Researcher: The target is a DUF2867 domain-containing protein from Xenorhabdus, and the starting design is a 65-residue minibinder.

Target sequence: MKNVADGNLILPLTSLFSLYRGYAVTFLGIVNSKEHKTWKHPTPFLPCFHFYEIHESKPIKVSSEEIIHTVKDFETPDDLLIKILLAIRNAPDYFLNRIKRKNRNHEFGLKTFTVLNENSHEISMGLTGRFWQMDLGIIKQPNLESFIHFDDNKSAKLVLRFFVKEHLDGYRSLVTETFVFCPTNNIKKIFTLYWLIIRPASGFIRKRMLSAIINKLKNKYA

Starting design: MEEIRAYMREAERSARAVLKIYKRLKASGDLTPEMEEAVKNNLRLYRGYSAAAQKFIEEEEKKAQ

Structure prediction before any mutation:
Amino acid sequence: MKNVADGNLILPLTSLFSLYRGYAVTFLGIVNSKEHKTWKHPTPFLPCFHFYEIHESKPIKVSSEEIIHTVKDFETPDDLLIKILLAIRNAPDYFLNRIKRKNRNHEFGLKTFTVLNENSHEISMGLTGRFWQMDLGIIKQPNLESFIHFDDNKSAKLVLRFFVKEHLDGYRSLVTETFVFCPTNNIKKIFTLYWLIIRPASGFIRKRMLSAIINKLKNKYA
Amino acid sequence: MEEIRAYMREAERSARAVLKIYKRLKASGDLTPEMEEAVKNNLRLYRGYSAAAQKFIEEEEKKAQ
Repeated sequence: MKNVADGNLILPLTSLFSLYRGYAVTFLGIVNSKEHKTWKHPTPFLPCFHFYEIHESKPIKVSSEEIIHTVKDFETPDDLLIKILLAIRNAPDYFLNRIKRKNRNHEFGLKTFTVLNENSHEISMGLTGRFWQMDLGIIKQPNLESFIHFDDNKSAKLVLRFFVKEHLDGYRSLVTETFVFCPTNNIKKIFTLYWLIIRPASGFIRKRMLSAIINKLKNKYA
Repeated sequence: MEEIRAYMREAERSARAVLKIYKRLKASGDLTPEMEEAVKNNLRLYRGYSAAAQKFIEEEEKKAQ
């Protein structure tokens, strides 16, 4: 089912040609300029975006404020499969001692991001880096202004948006969106290769994360 | 269980597509060293994720016996 943020239906001609020929990559989540121009609810925190992904939780009868509050405080310590997948992504190079142990005071998760805005119905978070590299090349932005103005012409900018979708009879669902901006065509090409490999795993993790958030909310009100 | 099997099918399709794109770029001379490194690193991630997913399926199938 499509929602109001669905801009991934129409692909660039080359992407459509590849999809049509049957030997091709499905370019789900790749955004062409026509789709971007007509996007209903784009993130205001990127100048444009080239990649998009969306996932929606099951509905629950809980206020939007409680849902957003739970997202802010969410940690994913208990799902062994998610932990293994994240460990694989965070391992720099399996064959060497290239592991660079920075004295980072965080584990990978929602707390790694920079909060860009927040209200009772929505939270947006930003991350910048060269995610296709083994060390991820994350450049932590301290605040909204730093994120907005960051442009080293080499790094992608990602916005993760959570918002609450209203349904009938007081039911609400949590929606997660990912927007990715690439500063140059060269970076966009490199990111496309990365996106195709990581998108299935990222989607699987995101769905399990949404389920975990919904279960936490159910336990709180059971 | 169906969710992780669906992941594995989608990931394999994506990996095959990346390989086809890589070969096309190499043949046309459009492949940069940075693109080549990115493909190699990302295929390594794919293998790691596939191994983890396969191991998870095997453990779950043992529980169902």

How does the binder sit?

Modeller: Two helices lie against a largely hydrophobic surface. On the first, Ile4 and Tyr7 meet the target's Phe204, with Tyr7 also covering Pro200 and Ala201. On the second, Met35 and Val39 rest on target Leu193, Tyr49 lies against Leu85 and Ile88, and Phe56 reaches Leu81. Every residue we discuss numbered 80 or above is the target's. The structures are computed, and each outcome is an assessment of the predicted interface, not a measurement.

Researcher: What does p.Glu3Asp do, near the start of the first helix?

Modeller: It is predicted to be strongly beneficial. Glu3 only grazes target Phe204 and Arg208, whereas Asp3 rests against the ring and forms a salt bridge with the arginine. The shorter side chain seems to place the same charge better. Elsewhere, binder Asn42 gains a hydrogen bond to the Trp132 backbone, and Leu43 meets Ile197. This becomes the working design.

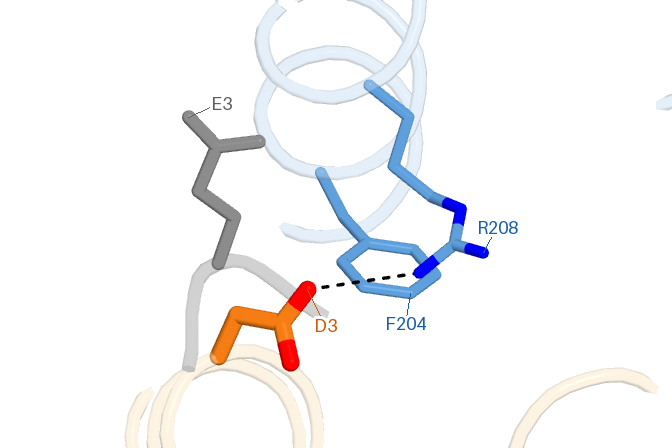
The p.Glu3Asp site, with the old side chain in gray, the new one in orange, and target Phe204 and Arg208 in blue. Dashes in these pictures mark polar contacts in a single prediction; some don't hold up in repeat predictions, and the text doesn't count them.

Researcher: And p.Ile4Asp, next door?

Modeller: Predicted binding is much weaker. Asp4 still touches Phe204, but the binder shifts and Asp3 loses its salt bridge. A carboxylate is probably a poor substitute for a hydrocarbon against that ring, so Ile4 stays.

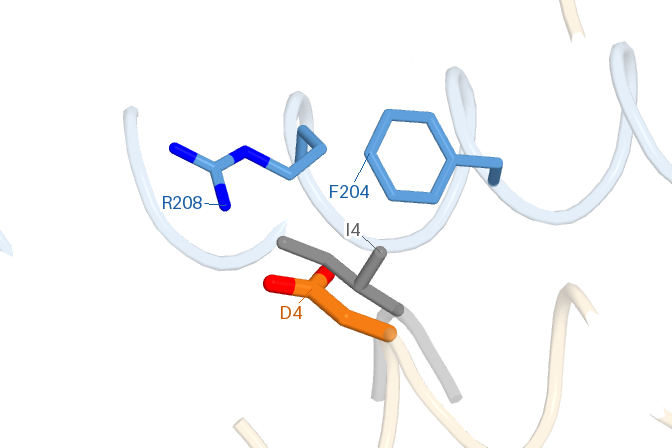
The p.Ile4Asp site by target Phe204 and Arg208, with the old binder laid onto the new pose.

Researcher: What about p.Tyr49Trp, on the second helix?

Modeller: It is predicted to be neutral. In the working design Tyr49 touches Ile88 and Ala201. The larger indole adds Leu85, Arg89 and Ile198, with a hydrogen bond to the Leu85 backbone. However, the pose shifts, Asn42 changes hydrogen-bond partner, and binder Ala11 and Leu43 lose contacts. Gains and losses may cancel, and the mutation is not carried forward from this trial.

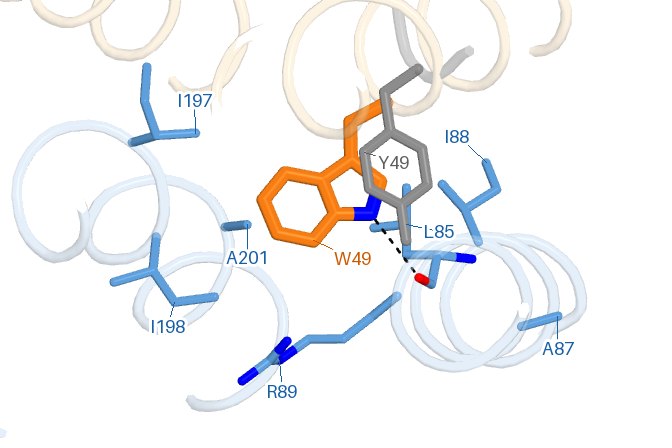
The p.Tyr49Trp site among target Leu85, Ile88, Arg89, Ile198 and Ala201.

Researcher: How does p.Tyr7His fare?

Modeller: It comes out far behind in the prediction. The binder cannot be placed reliably, so there are no new contacts to read. Histidine is smaller and more polar, and may cover Pro200, Ala201 and Phe204 poorly.

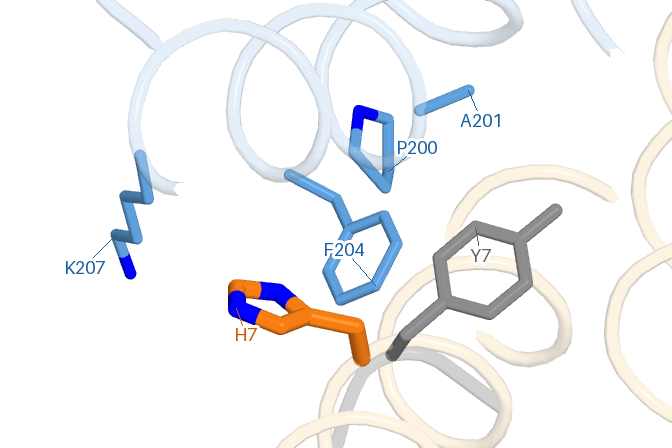
The p.Tyr7His site with target Pro200, Ala201, Phe204 and Lys207.

Researcher: And p.Tyr7Val?

Modeller: That variant is much less likely to bind, by the model, and its pose is also uncertain. Valine is hydrophobic, but presumably too short to span the patch that tyrosine covers.

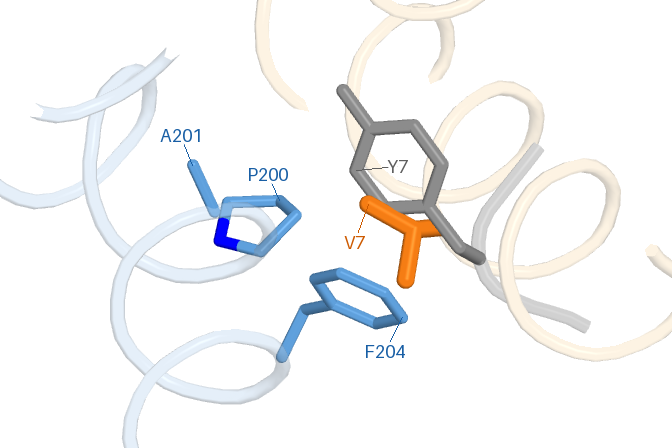
The p.Tyr7Val site with target Pro200, Ala201 and Phe204.

Researcher: What happens with p.Tyr7Phe?

Modeller: It is predicted to be deleterious, though less severely. The ring keeps the same target partners, while Asn42 trades the Trp132 backbone for that of Leu193, and Leu43 leaves Ile197. Only the hydroxyl is removed, so it appears to matter, although no hydrogen bond from it explains why. Tyr7 stays.

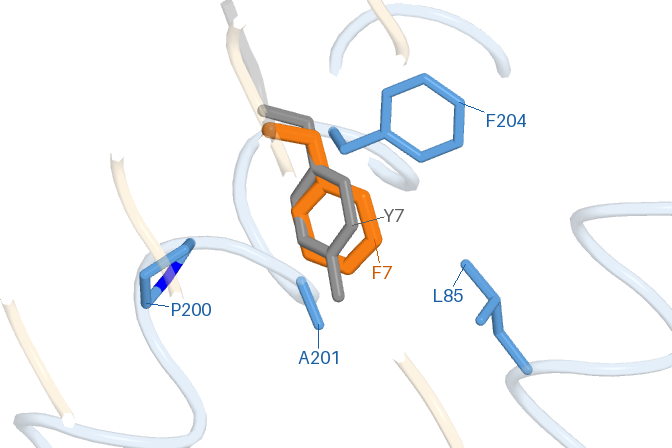
The p.Tyr7Phe site with target Leu85, Pro200, Ala201 and Phe204.

Researcher: What about p.Glu34Val, early in the second helix?

Modeller: Predicted binding is weaker. Both side chains touch target Ile190, so a more hydrophobic residue brings no evident benefit there. The links from Asn42 to Trp132 and from Leu43 to Ile197 go again, but they also go in the neutral trial, so they are an incomplete explanation.

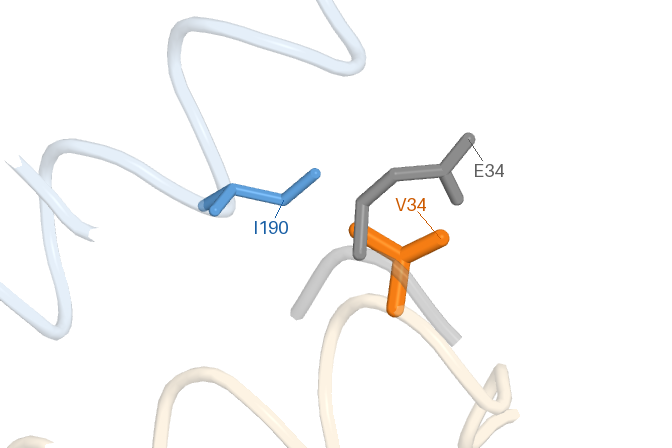
The p.Glu34Val site beside target Ile190.

Researcher: And its neighbour, p.Met35Glu?

Modeller: That is predicted to be strongly deleterious, with no dependable placement of the binder. Met35 lies against target Lys189 and Leu193. Glutamate could in principle pair with the lysine, but the result suggests that nonpolar contact with the leucine matters more.

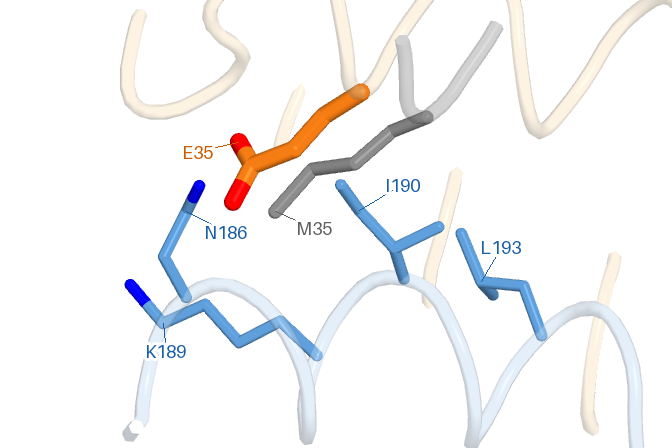
The p.Met35Glu site with target Asn186, Lys189, Ile190 and Leu193.

Researcher: What does p.Asp3Arg do?

Modeller: It falls far behind in the prediction. The salt bridge to Arg208 is gone, and Arg3 merely brushes Phe204 and Ser211. Some second-helix contacts disappear too, including that of Met35 with Leu193. Reversing the charge probably turns attraction to the target's arginine into repulsion.

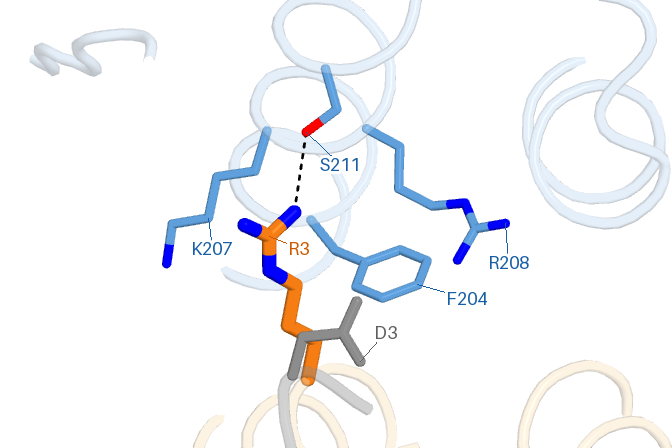
The p.Asp3Arg site with target Phe204, Lys207, Arg208 and Ser211.

Researcher: How about p.Arg44Asp, midway along the second helix?

Modeller: It comes out ahead in the prediction. Arg44 touches target Pro92, while Asp44 has no consistent partner, so any benefit looks indirect. Tyr49 gains a hydrogen bond to the Leu85 backbone and Phe56 reaches Leu80, although binder Ser14 loses its bond to the Leu196 backbone. Removing the long, positive side chain may let the helix settle better. The working design now carries p.Glu3Asp/p.Arg44Asp.

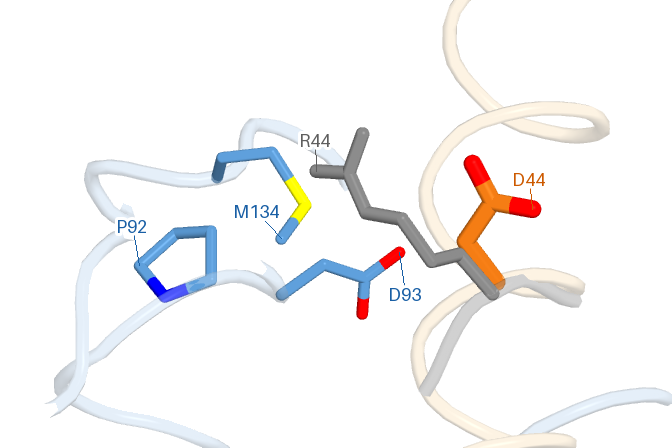
The p.Arg44Asp site with target Pro92, Asp93 and Met134.

Researcher: What about p.Phe56Leu, further along that helix?

Modeller: By the model, it is much less likely to bind. Phe56 spans target Leu80 and Leu81, but Leu56 touches only Leu81. Both are hydrophobic, so the ring's reach is probably what counts.

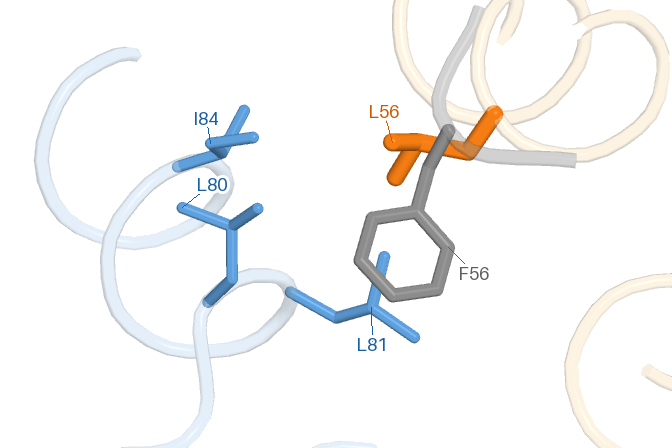
The p.Phe56Leu site with target Leu80, Leu81 and Ile84.

Researcher: And p.Asp3Val?

Modeller: Predicted binding is far weaker, and no trustworthy pose emerges. Valine cannot make the salt bridge with Arg208. Together with glutamate and arginine at this position, it suggests a need for both negative charge and short length.

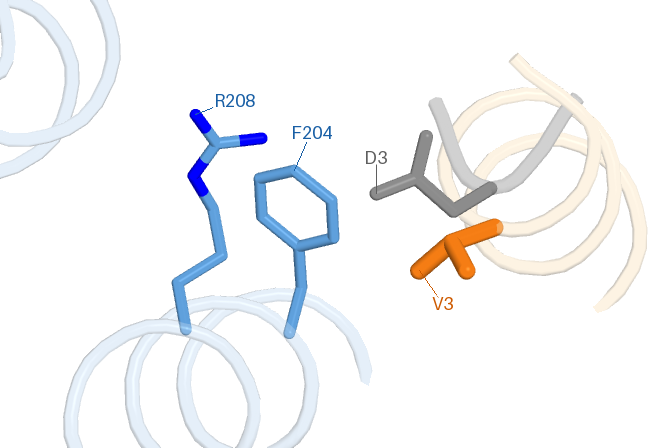
The p.Asp3Val site with target Phe204 and Arg208.

Researcher: How does p.Tyr7Met fare?

Modeller: It is predicted to be strongly deleterious. Methionine still reaches Pro200, Ala201 and Phe204, but Ser14 parts from Pro200, Met35 from Leu193, and Ala38 from Trp132. A flexible chain may support the interface less well than a broad, rigid ring, which fits phenylalanine being the mildest of these replacements.

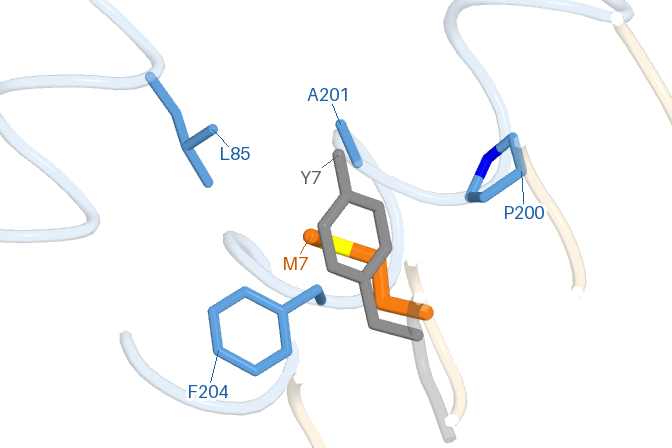
The p.Tyr7Met site with target Leu85, Pro200, Ala201 and Phe204.

Researcher: What does p.Tyr49Trp do in the current working design?

Modeller: Here predicted binding is stronger. Trp49 keeps the tyrosine's hydrogen bond to the Leu85 backbone and its contacts with Leu85, Ile88 and Ala201, and adds Arg89 and Ile198. Binder Asn41 also gains a hydrogen bond to Arg98. The only sequence difference from the earlier trial is Asp44, which apparently lets the larger ring fit without costing contacts elsewhere. Trp49 joins the working design.

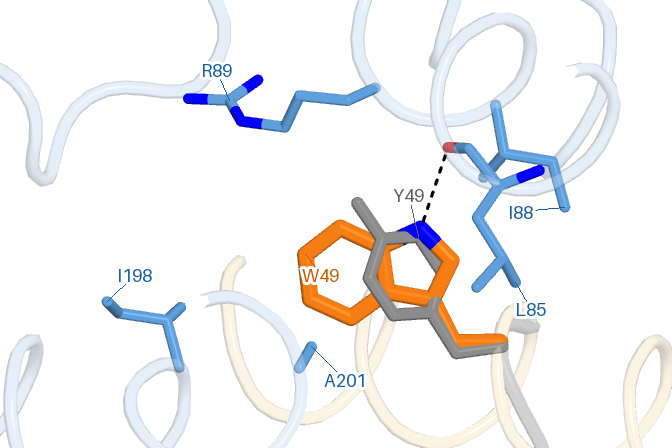
The p.Tyr49Trp site with target Leu85, Ile88, Arg89, Ile198 and Ala201.

Researcher: And p.Met35Trp?

Modeller: It comes out far behind in the prediction. Met35 now touches Ile190 and Leu193, and tryptophan exchanges Ile190 for Lys189. Nearby, Ala38 loses Trp132, Val39 loses Leu193, and Asn41 loses its bond to Arg98. The bulky ring may prop this end of the helix away from the target.

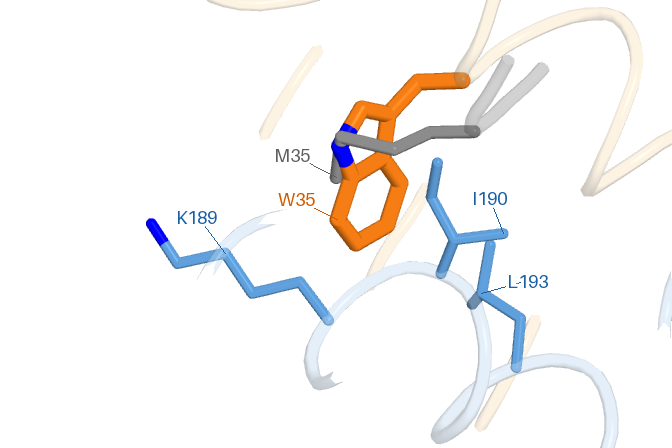
The p.Met35Trp site with target Lys189, Ile190 and Leu193.

Researcher: What about p.Val39Leu, one turn along?

Modeller: The model makes it much less likely to bind. Val39 rests on Leu193, yet the longer leucine finds no lasting target contact. Asn41 and Asn42 lose their hydrogen bonds to Arg98 and Trp132, and Leu43 leaves Ile197. The space seems to suit a compact side chain.

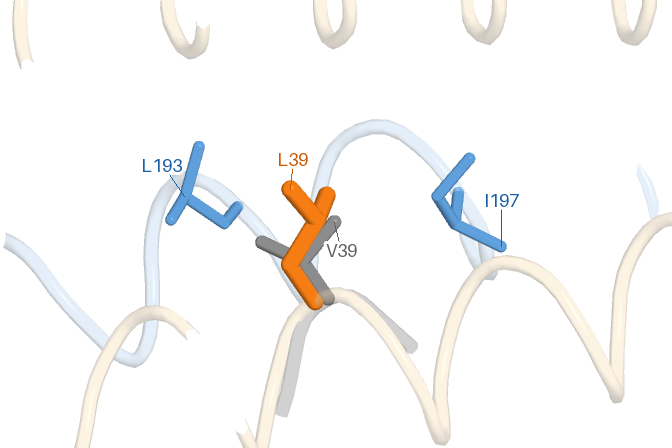
The p.Val39Leu site with target Leu193 and Ile197.

Researcher: How does p.Leu25Tyr fare, late in the first helix?

Modeller: It is predicted to be strongly deleterious. Leu25 also touches target Leu193, and with tyrosine the binder's position becomes uncertain. A larger ring with a polar tip may not fit there, so Leu25 stays.

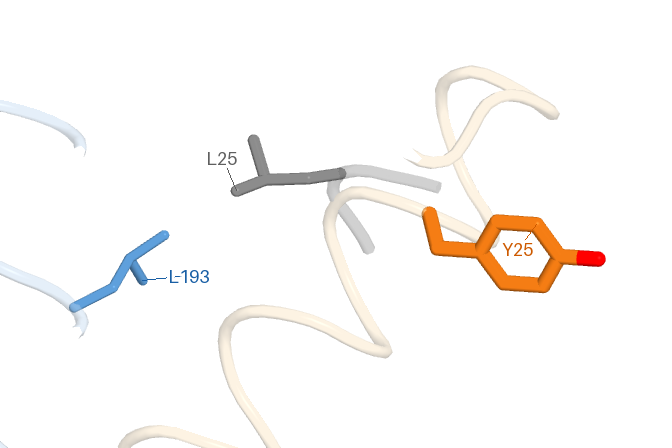
The p.Leu25Tyr site by target Leu193, with the variant laid onto the earlier design's pose.

Researcher: Which design is best overall?

Modeller: The one carrying p.Glu3Asp/p.Arg44Asp/p.Tyr49Trp. It comes out far ahead of the start in the prediction, with a confidently modelled interface in which Asp44 now forms a salt bridge with target Arg98.

Final design: MEDIRAYMREAERSARAVLKIYKRLKASGDLTPEMEEAVKNNLDLYRGWSAAAQKFIEEEEKKAQ

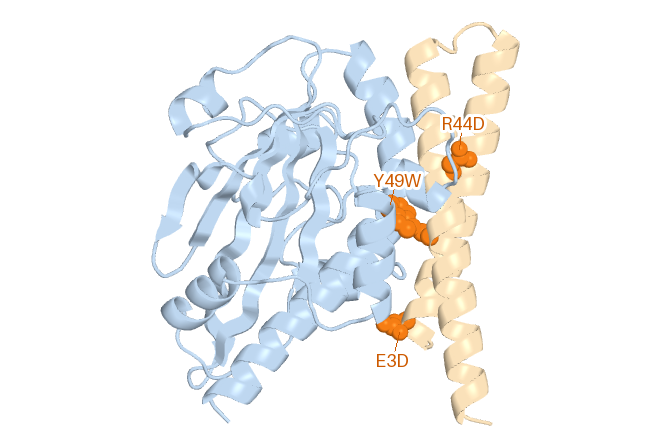
The whole final complex, with the target in pale blue, the binder in pale orange, and side chains that differ from the start as orange spheres.

Researcher: What does this target want from a binder?

Modeller: The predictions favor closely fitted hydrophobic contacts, supported by aspartates facing target arginines. On the first helix, that means Asp3 for Arg208, a nonpolar residue at position 4 against Phe204, and tyrosine at 7 over Pro200, Ala201 and Phe204. On the second, they favor Asp44 together with Trp49, which spans the surface around Leu85, Ile88 and Ile198, and Phe56 across Leu80 and Leu81. Glu34, Asn41 and Asn42 supply hydrogen bonds to target Trp132 and Arg98.

Around target Leu193, the predictions prefer the moderate nonpolar side chains of Leu25, Met35 and Val39, and disfavor extra bulk at any of them or a negative charge at 35. They also argue against removing the acid at 3 or 34, adding one at 4, or shrinking the aromatic side chains at 7 and 56.